# Side-chain requirements of a minibinder against a Bdellovibrio pyruvate formate-lyase activating enzyme

A site made mostly of loops poses an awkward chemical problem. Its hydrophobic side chains lie among charged residues and exposed backbone amides, so a binder must cover the former without leaving the polar groups deprived of both water and a partner. The pyruvate formate-lyase activating enzyme of Bdellovibrio presented such a site.

Target sequence: MNIYKHDIVFQEVPNHISLAFYVCGCPLKCPGCHSPELWTEKTGTPLTPIMFLELVRRYRQRISCVLFLGGEWRQDELLEFLKLAHQEDLLTALYTGLDHIPHELQQHLDFLKTGPWITARGGLWSPTTNQIFRDLRSGETLNHLFQHNTKEPSL

Starting minibinder sequence: QNIKVENIDEDSDSGLSESMRKRIINFGDNAAEIIYEEYKDKLSKDEIIDEMSKKLVKILFYQFGIFNVSKSGVRKFAEKRYKKILQ

The two are predicted to dock like this:
Amino acid sequence: MNIYKHDIVFQEVPNHISLAFYVCGCPLKCPGCHSPELWTEKTGTPLTPIMFLELVRRYRQRISCVLFLGGEWRQDELLEFLKLAHQEDLLTALYTGLDHIPHELQQHLDFLKTGPWITARGGLWSPTTNQIFRDLRSGETLNHLFQHNTKEPSL
Amino acid sequence: QNIKVENIDEDSDSGLSESMRKRIINFGDNAAEIIYEEYKDKLSKDEIIDEMSKKLVKILFYQFGIFNVSKSGVRKFAEKRYKKILQ
């Protein structure tokens, strides 16, 4: 599994600060994709279990989730990293352009965003989006947490 | 609702519930530490506080749905985190 970069992200998983891995080799190549640099594996660096754990432990006290932006096409390696994140007491999340993923992957995910990028429908902030963000622990759809007009129930 | 981010730390008239106030403080503290560690050898004090302020605006908006905050209030919140990290 080759990654383009890692970063700490503050908005992609509601209520969590996440260590995000930008996975190379996306086969979908959605028209109008915001990250076409992720379509090729040539620009990536191999993510090893040792490197993964070093990064997780570097941020462990400040993060609560590990997010993969892609990587479901490398299912066995992704499963290993999801299990390692859980062993480090971190929640797990995946952003995929697929509408469905294997049940085995879902069993090791706490959060899941599905749906290809479709420019006319927009992302999770859009009321017309085809994308769905779910909490797999409860089965709840959480798209409303990305849509600002409905996101302040406690005010 | 008008949110006074500069008042969050002092449990004063911030316009937030106690639960929400505590969540924002936790996110803010962690974000500030991450940004400080990233830039401490690269940027000046004021530049680091600017980066913290930019990130905090996004956190307030995307995590908490808070969008009517003053930039000076967010900067004061960031400055308090900077001082706390250096103590």

The 87-residue binder approached with two helices. Helix 1 lay against target residues I8, F10, N15 to I17 and R62, while helix 2 met the loop from F10 to N15 and reached H148. All structures and effects on binding came from prediction, and are best read as plausible estimates, since nothing was measured. Each mutant was made from, and compared with, the best design up to that point, called the baseline.

## Q1M and F27I

Binder Q1, at the N-terminus, had no steady target contact, whereas F27 in helix 1 rested on target N15, H16 and I17. Changing them to methionine and isoleucine was predicted to destabilize the complex greatly. The mutant could not be placed reliably on the target. Loss of the aromatic ring was the likelier cause, although neither mutation was isolated.

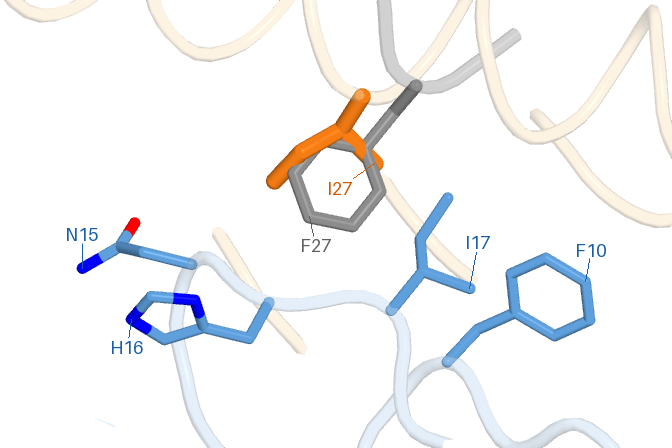
F27I beside target F10, N15, H16 and I17, with the old side chain gray, the new one orange and target residues blue. Dashes in these pictures mark polar contacts in a single prediction; the description keeps to bonds found in a majority of the models.

## Q63S

Serine replaced Q63 of binder helix 2, which hydrogen-bonded to the backbone of target F10, V13 and N15 and lay against F10 and P14. The result was a poorer predicted binder. Its binding geometry was uncertain, but serine was plausibly too short to reproduce the amide's bonds to the loop.

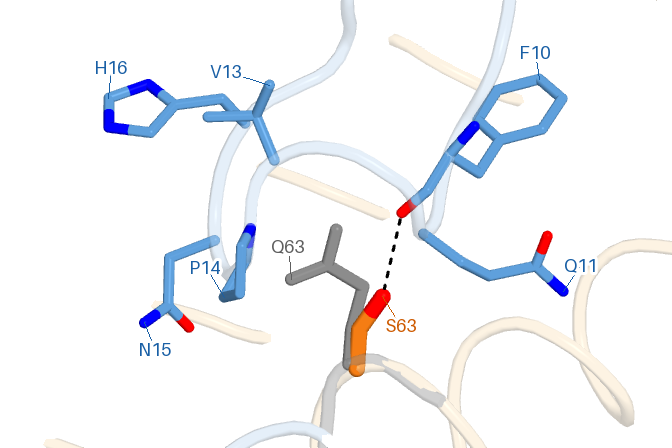
Q63S with target F10, Q11 and V13 to H16.

## Q1L and I66Y

Two binder loop residues without lasting target contacts, Q1 and I66, became leucine and tyrosine. Together these mutations were predicted to destabilize the complex. Neither new side chain engaged the target, yet binder I34 lost its contact with target F10, and binder F61 with target H148, suggesting an indirect effect.

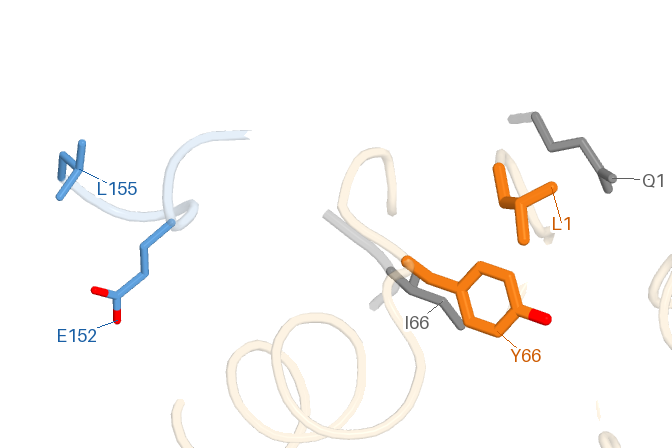
I66Y and Q1L, with target E152 and L155.

## F61L

In binder helix 2, F61 leaned against target H148 and was exchanged for leucine. Predicted stability was essentially unchanged, and the baseline was kept. Leucine only grazed H148, so the ring's contact probably contributed little in this background.

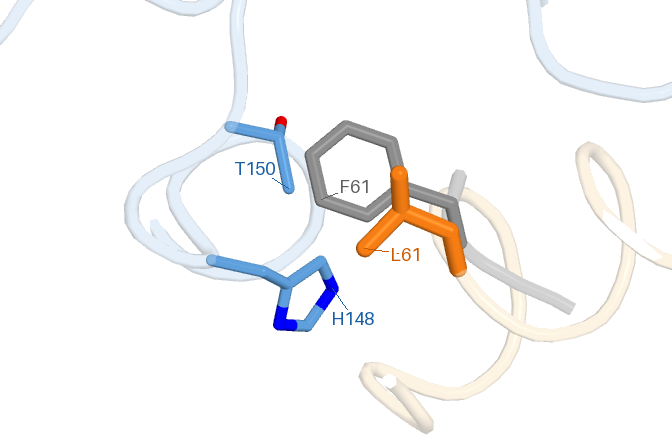
F61L near target H148 and T150.

## K55Q and F67S

Glutamine replaced binder K55, which touched target F10 from helix 2, and serine replaced F67, a loop residue with no steady partner on the target. This mutant was a better predicted binder and became the baseline. Q55 still touched F10, while S67 hydrogen-bonded to target T150 and sat against P153. A new hold on the target's C-terminal tail may have helped, as may the removal of a charge beside F10, but the two effects could not be separated.

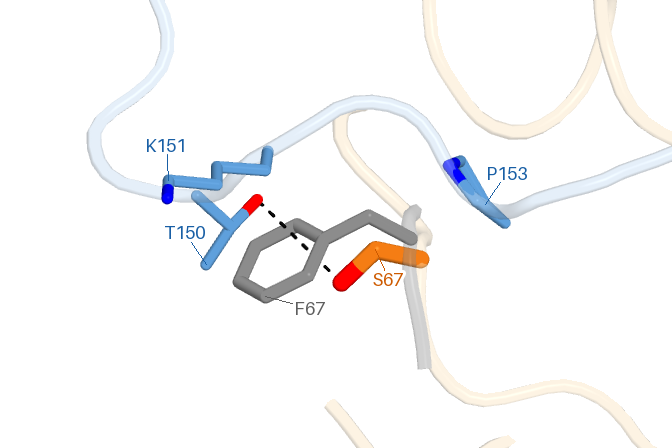
F67S with target T150, K151 and P153.

## K58L and Y62K

On binder helix 2, K58 skimmed target Q11 and E152, while Y62 contacted Q11, W125 and E152 and hydrogen-bonded to E152. Substituting leucine and lysine, respectively, gave a comparable predicted binder, which was not adopted. L58 brushed Q11, and K62 lay against Q11 while bonding to target H148 through its own backbone. Binder S67 lost its contact with target P153. The tyrosine thus appeared replaceable, at least in this pairing.

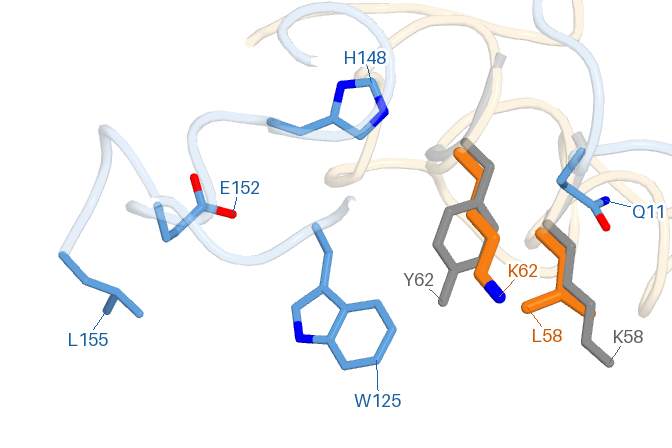
Y62K and K58L among target Q11, W125, H148, E152 and L155.

## F27W and V57D

Binder F27, lying on target N15, H16 and I17, was enlarged to tryptophan, and V57 of helix 2, lying on target P153 and L155, became aspartate. A far poorer predicted binder resulted, with no dependable bound arrangement. The indole may have crowded the loop, or the carboxylate may have been costly to bury against nonpolar residues.

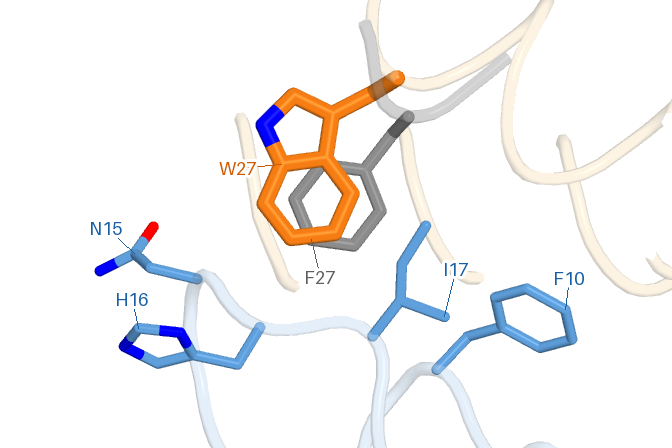
F27W beside target F10, N15, H16 and I17.

## S70T

Threonine replaced S70, a binder loop residue that made no persistent contact with the target. The mutation was predicted to stabilize the complex and was carried forward. T70 also stayed clear of the target, and a hydrogen bond from the backbone of binder F61 to target H148 disappeared. The contacts did not explain the gain.

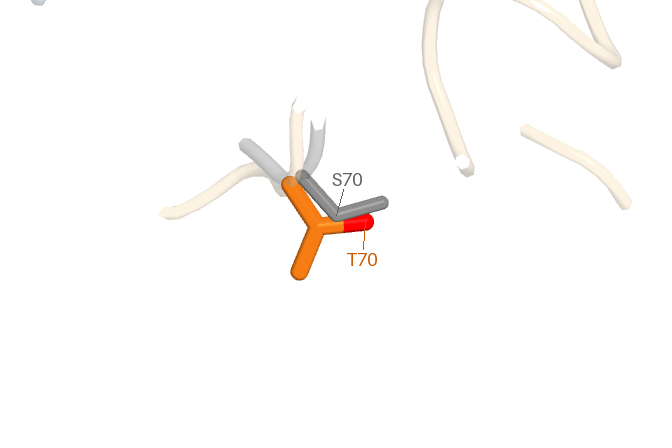
S70T, with no target residue near enough to be drawn.

## Y62E

Binder Y62, now touching target Q11, H148 and E152 and hydrogen-bonded to E152, was changed to glutamate. The predicted destabilization was large. E62 still met Q11 and made a backbone hydrogen bond to H148, but no longer engaged E152. Binder Q55 lost a hydrogen bond to Q11, although binder N30 gained contact with target I17 and F61 regained its backbone bond. Since lysine had been tolerated here alongside K58L, repulsion from E152 seemed a better explanation than loss of the ring.

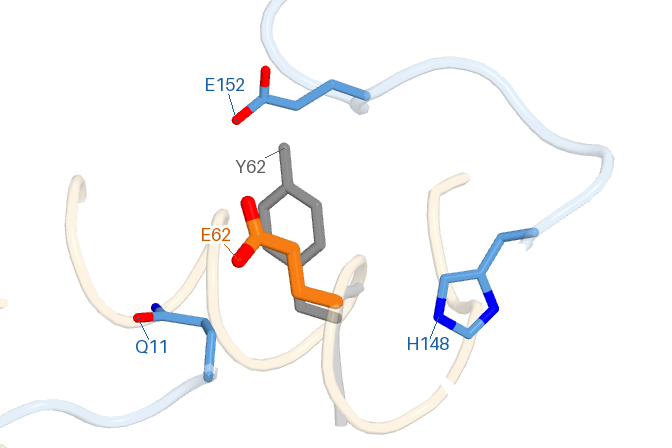
Y62E with target Q11, H148 and E152.

## E33Y and Q63S

Tyrosine replaced E33 of binder helix 1, which formed a salt bridge with target R62, and serine again replaced Q63, the partner of the target backbone at F10, V13 and N15. The pair made a poorer predicted binder. Y33 lay against R62 without the salt bridge, and binder N30 gained a hydrogen bond to that arginine. S63 scarcely reached F10 and N15 and, given its earlier result alone, probably accounted for the decline.

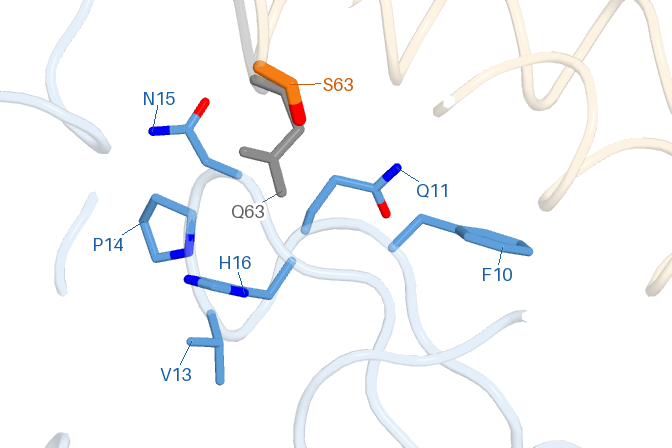
Q63S against target F10, Q11 and V13 to H16.

## F61P and S67K

By this stage binder F61 spread across target H148 and T150 to P153, while binder S67 held T150 and P153. Their replacement by proline and lysine was predicted to destabilize the complex severely. Neither new residue kept a steady target contact. Binder F27 also parted from target N15 and H16, and binder Q55 from target F10. Proline may have distorted helix 2, with loss of the serine hydroxyl adding to the damage.

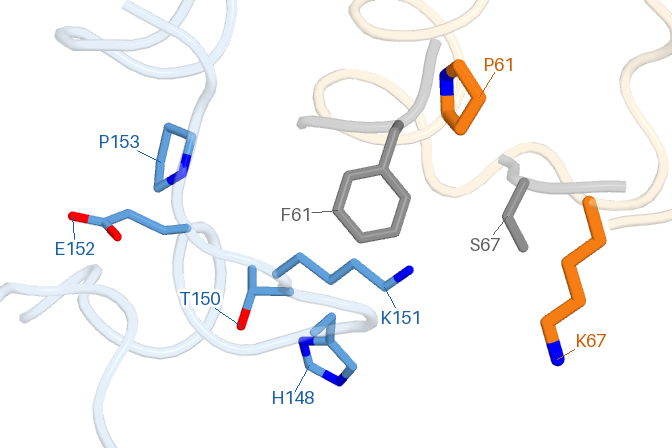
F61P and S67K with target H148 and T150 to P153.

## N30Y

N30 of binder helix 1, which rested against target R62, became tyrosine. This was a much poorer predicted binder, even though Y30 touched target I17 as well as R62. The contacts offered no clear reason, though the ring may have been too bulky for this position.

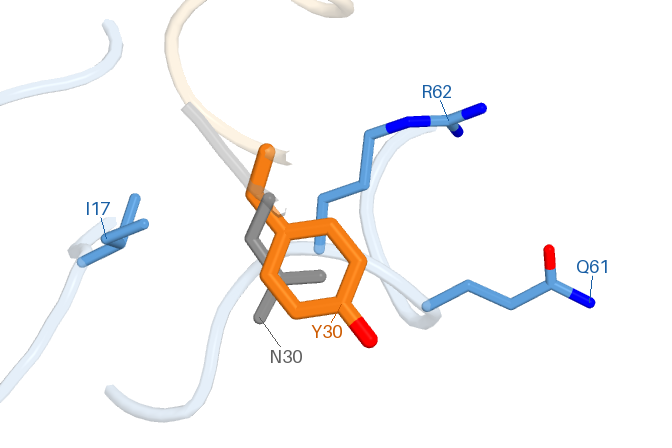
N30Y near target I17, Q61 and R62.

## F27L

Leucine took the place of binder F27, which in this baseline contacted target F10, N15, H16 and I17. This mutation alone was predicted to destabilize the complex strongly. L27 kept N15 to I17 but lost F10. Elsewhere, binder Q63 gained contacts with target N15 and H16, and binder E33 ceased packing against target R62. Together with the isoleucine and tryptophan mutants, this suggested that the site needed the size and flat shape of a phenyl ring as well as hydrophobicity.

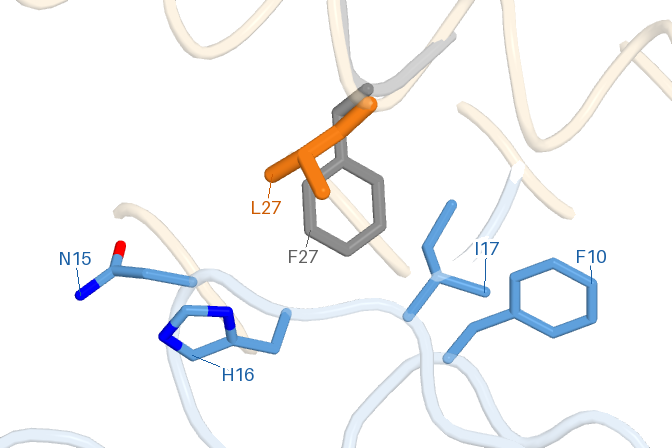
F27L beside target F10, N15, H16 and I17.

## R23V

R23 of binder helix 1 hydrogen-bonded to target N15, and its mutation to valine gave a poorer predicted binder. V23 made no lasting target contact, presumably because a short, nonpolar side chain could neither reach N15 nor donate a bond to it.

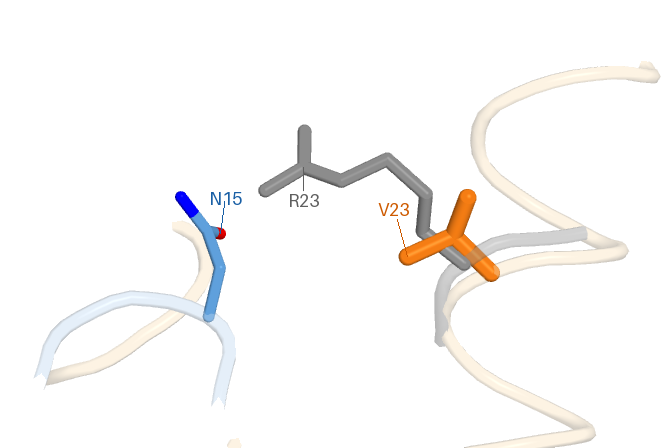
R23V and target N15.

## E33Y and F61Y

Tyrosines replaced both binder E33, the salt-bridge partner of target R62, and binder F61, which covered target H148 and T150 to P153. The combination was predicted to stabilize the complex and became the baseline. Y61 kept the ring contacts, bonded through its backbone to H148, and formed hydrogen bonds to the backbone of T150 and E152. Y33 lay against R62, to which binder N30 gained a hydrogen bond, while binder Q55 lost its bond to target Q11. The Y61 hydroxyl plausibly helped by satisfying backbone groups of the tail, but neither mutation was tested alone.

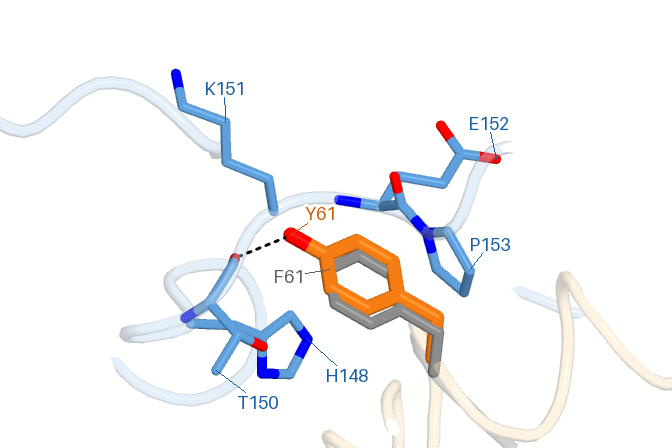
F61Y with target H148 and T150 to P153.

## F27Y and K58R

Binder F27, seated on target F10 and N15 to I17, became tyrosine, and K58, in marginal contact with target E152, became arginine. The mutant was a far poorer predicted binder. Y27 lost F10 but hydrogen-bonded to the backbone of N15 and H16, R58 formed a salt bridge with E152, and binder N30 picked up target I17. The new bonds may not have repaid the cost of shedding water, and the loss of F10 echoed F27L, although K58R could also have contributed.

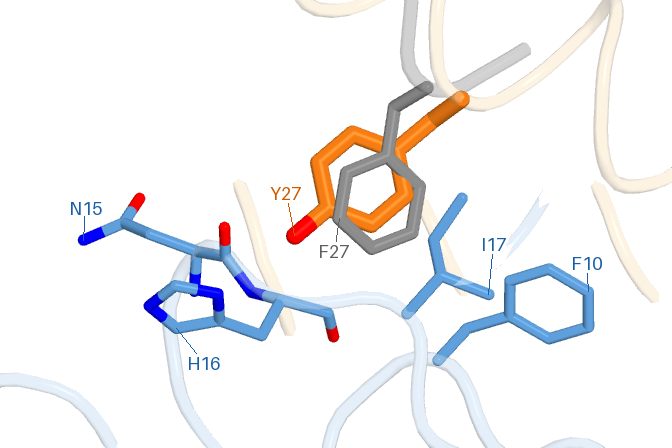
F27Y beside target F10, N15, H16 and I17.

## Q63N

Binder Q63, then bonded to the backbone of target F10 and N15 and touching P14, was shortened to asparagine. The complex was predicted to be about as stable as before, and glutamine was retained. N63 gave up P14 but preserved the backbone bonds. Set against the serine mutants, this implied that the amide mattered more than the exact length of the side chain.

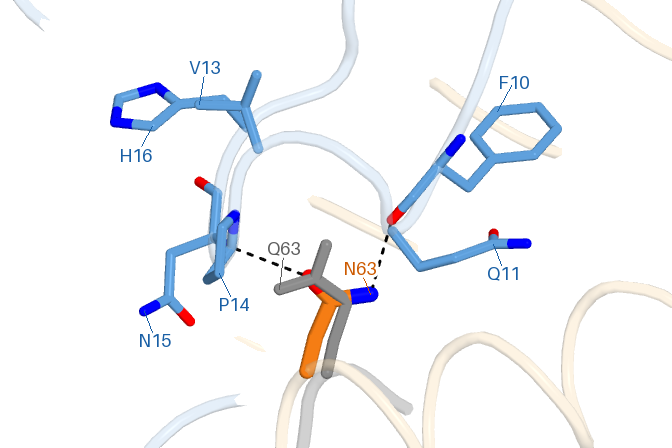
Q63N with target F10, Q11 and V13 to H16.

## Y33W and Y61N

Tryptophan replaced binder Y33, next to target R62, and asparagine replaced binder Y61, which held target H148 and T150 to P153. These mutations were predicted to destabilize the complex. W33 remained on R62, but N61 only brushed target H148 and N149. Binder V57 also lost target L155, and binder Y62 lost target E152. The concentration of losses along the tail pointed to Y61N, without excluding a role for Y33W.

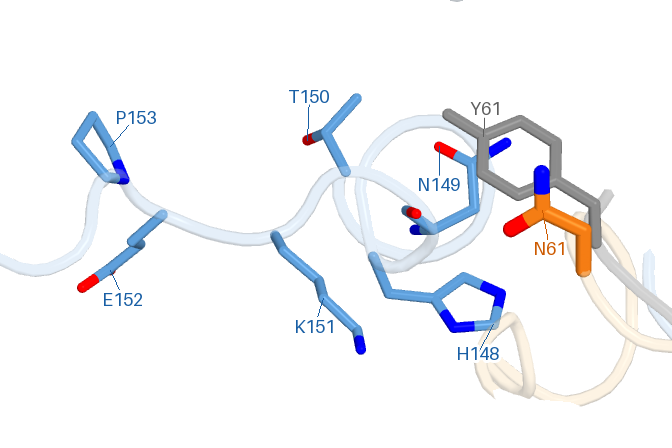
Y61N with target H148 to P153.

## The resulting design

The best design overall was the E33Y and F61Y mutant, which also carried K55Q, F67S and S70T. It was a far better predicted binder than the starting design, and its interface was modelled with confidence.

Final sequence: QNIKVENIDEDSDSGLSESMRKRIINFGDNAAYIIYEEYKDKLSKDEIIDEMSKQLVKILYYQFGISNVTKSGVRKFAEKRYKKILQ

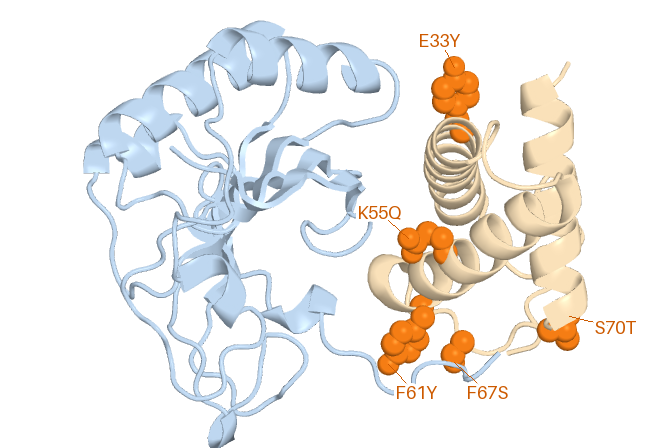
The whole final complex, with the target pale blue, the binder pale orange and side chains that differ from the start as orange spheres.

## What the target asked of a binder

Along the target loop from F10 to I17, the predictions favored phenylalanine at binder position 27, an amide at 63 to bond with the backbone, and a long hydrogen-bond donor such as arginine at 23. Binder A31, I34, Q55 and I59 completed the enclosure of target F10. Target R62 was met by binder N30, Y33 and I34, and a salt bridge to it appeared dispensable.

Along the target's tail, the favored design offered tyrosine at binder position 61, nonpolar valine at 57 and a small hydroxyl side chain at 67, though the support for each came from paired mutations. Position 62 accepted tyrosine or, alongside K58L, lysine. Threonine was preferred at 70 for no evident reason.

The predictions disfavored glutamate at binder position 62, a bulky ring at 30, serine at 63, valine at 23 and every mutant that replaced F27. Paired mutations also cautioned against aspartate at 57, proline or asparagine at 61, and lysine at 67. Extra contacts alone did not ensure a better predicted binder, and the favored designs added them at the tail while keeping F27 and Q63 against the loop.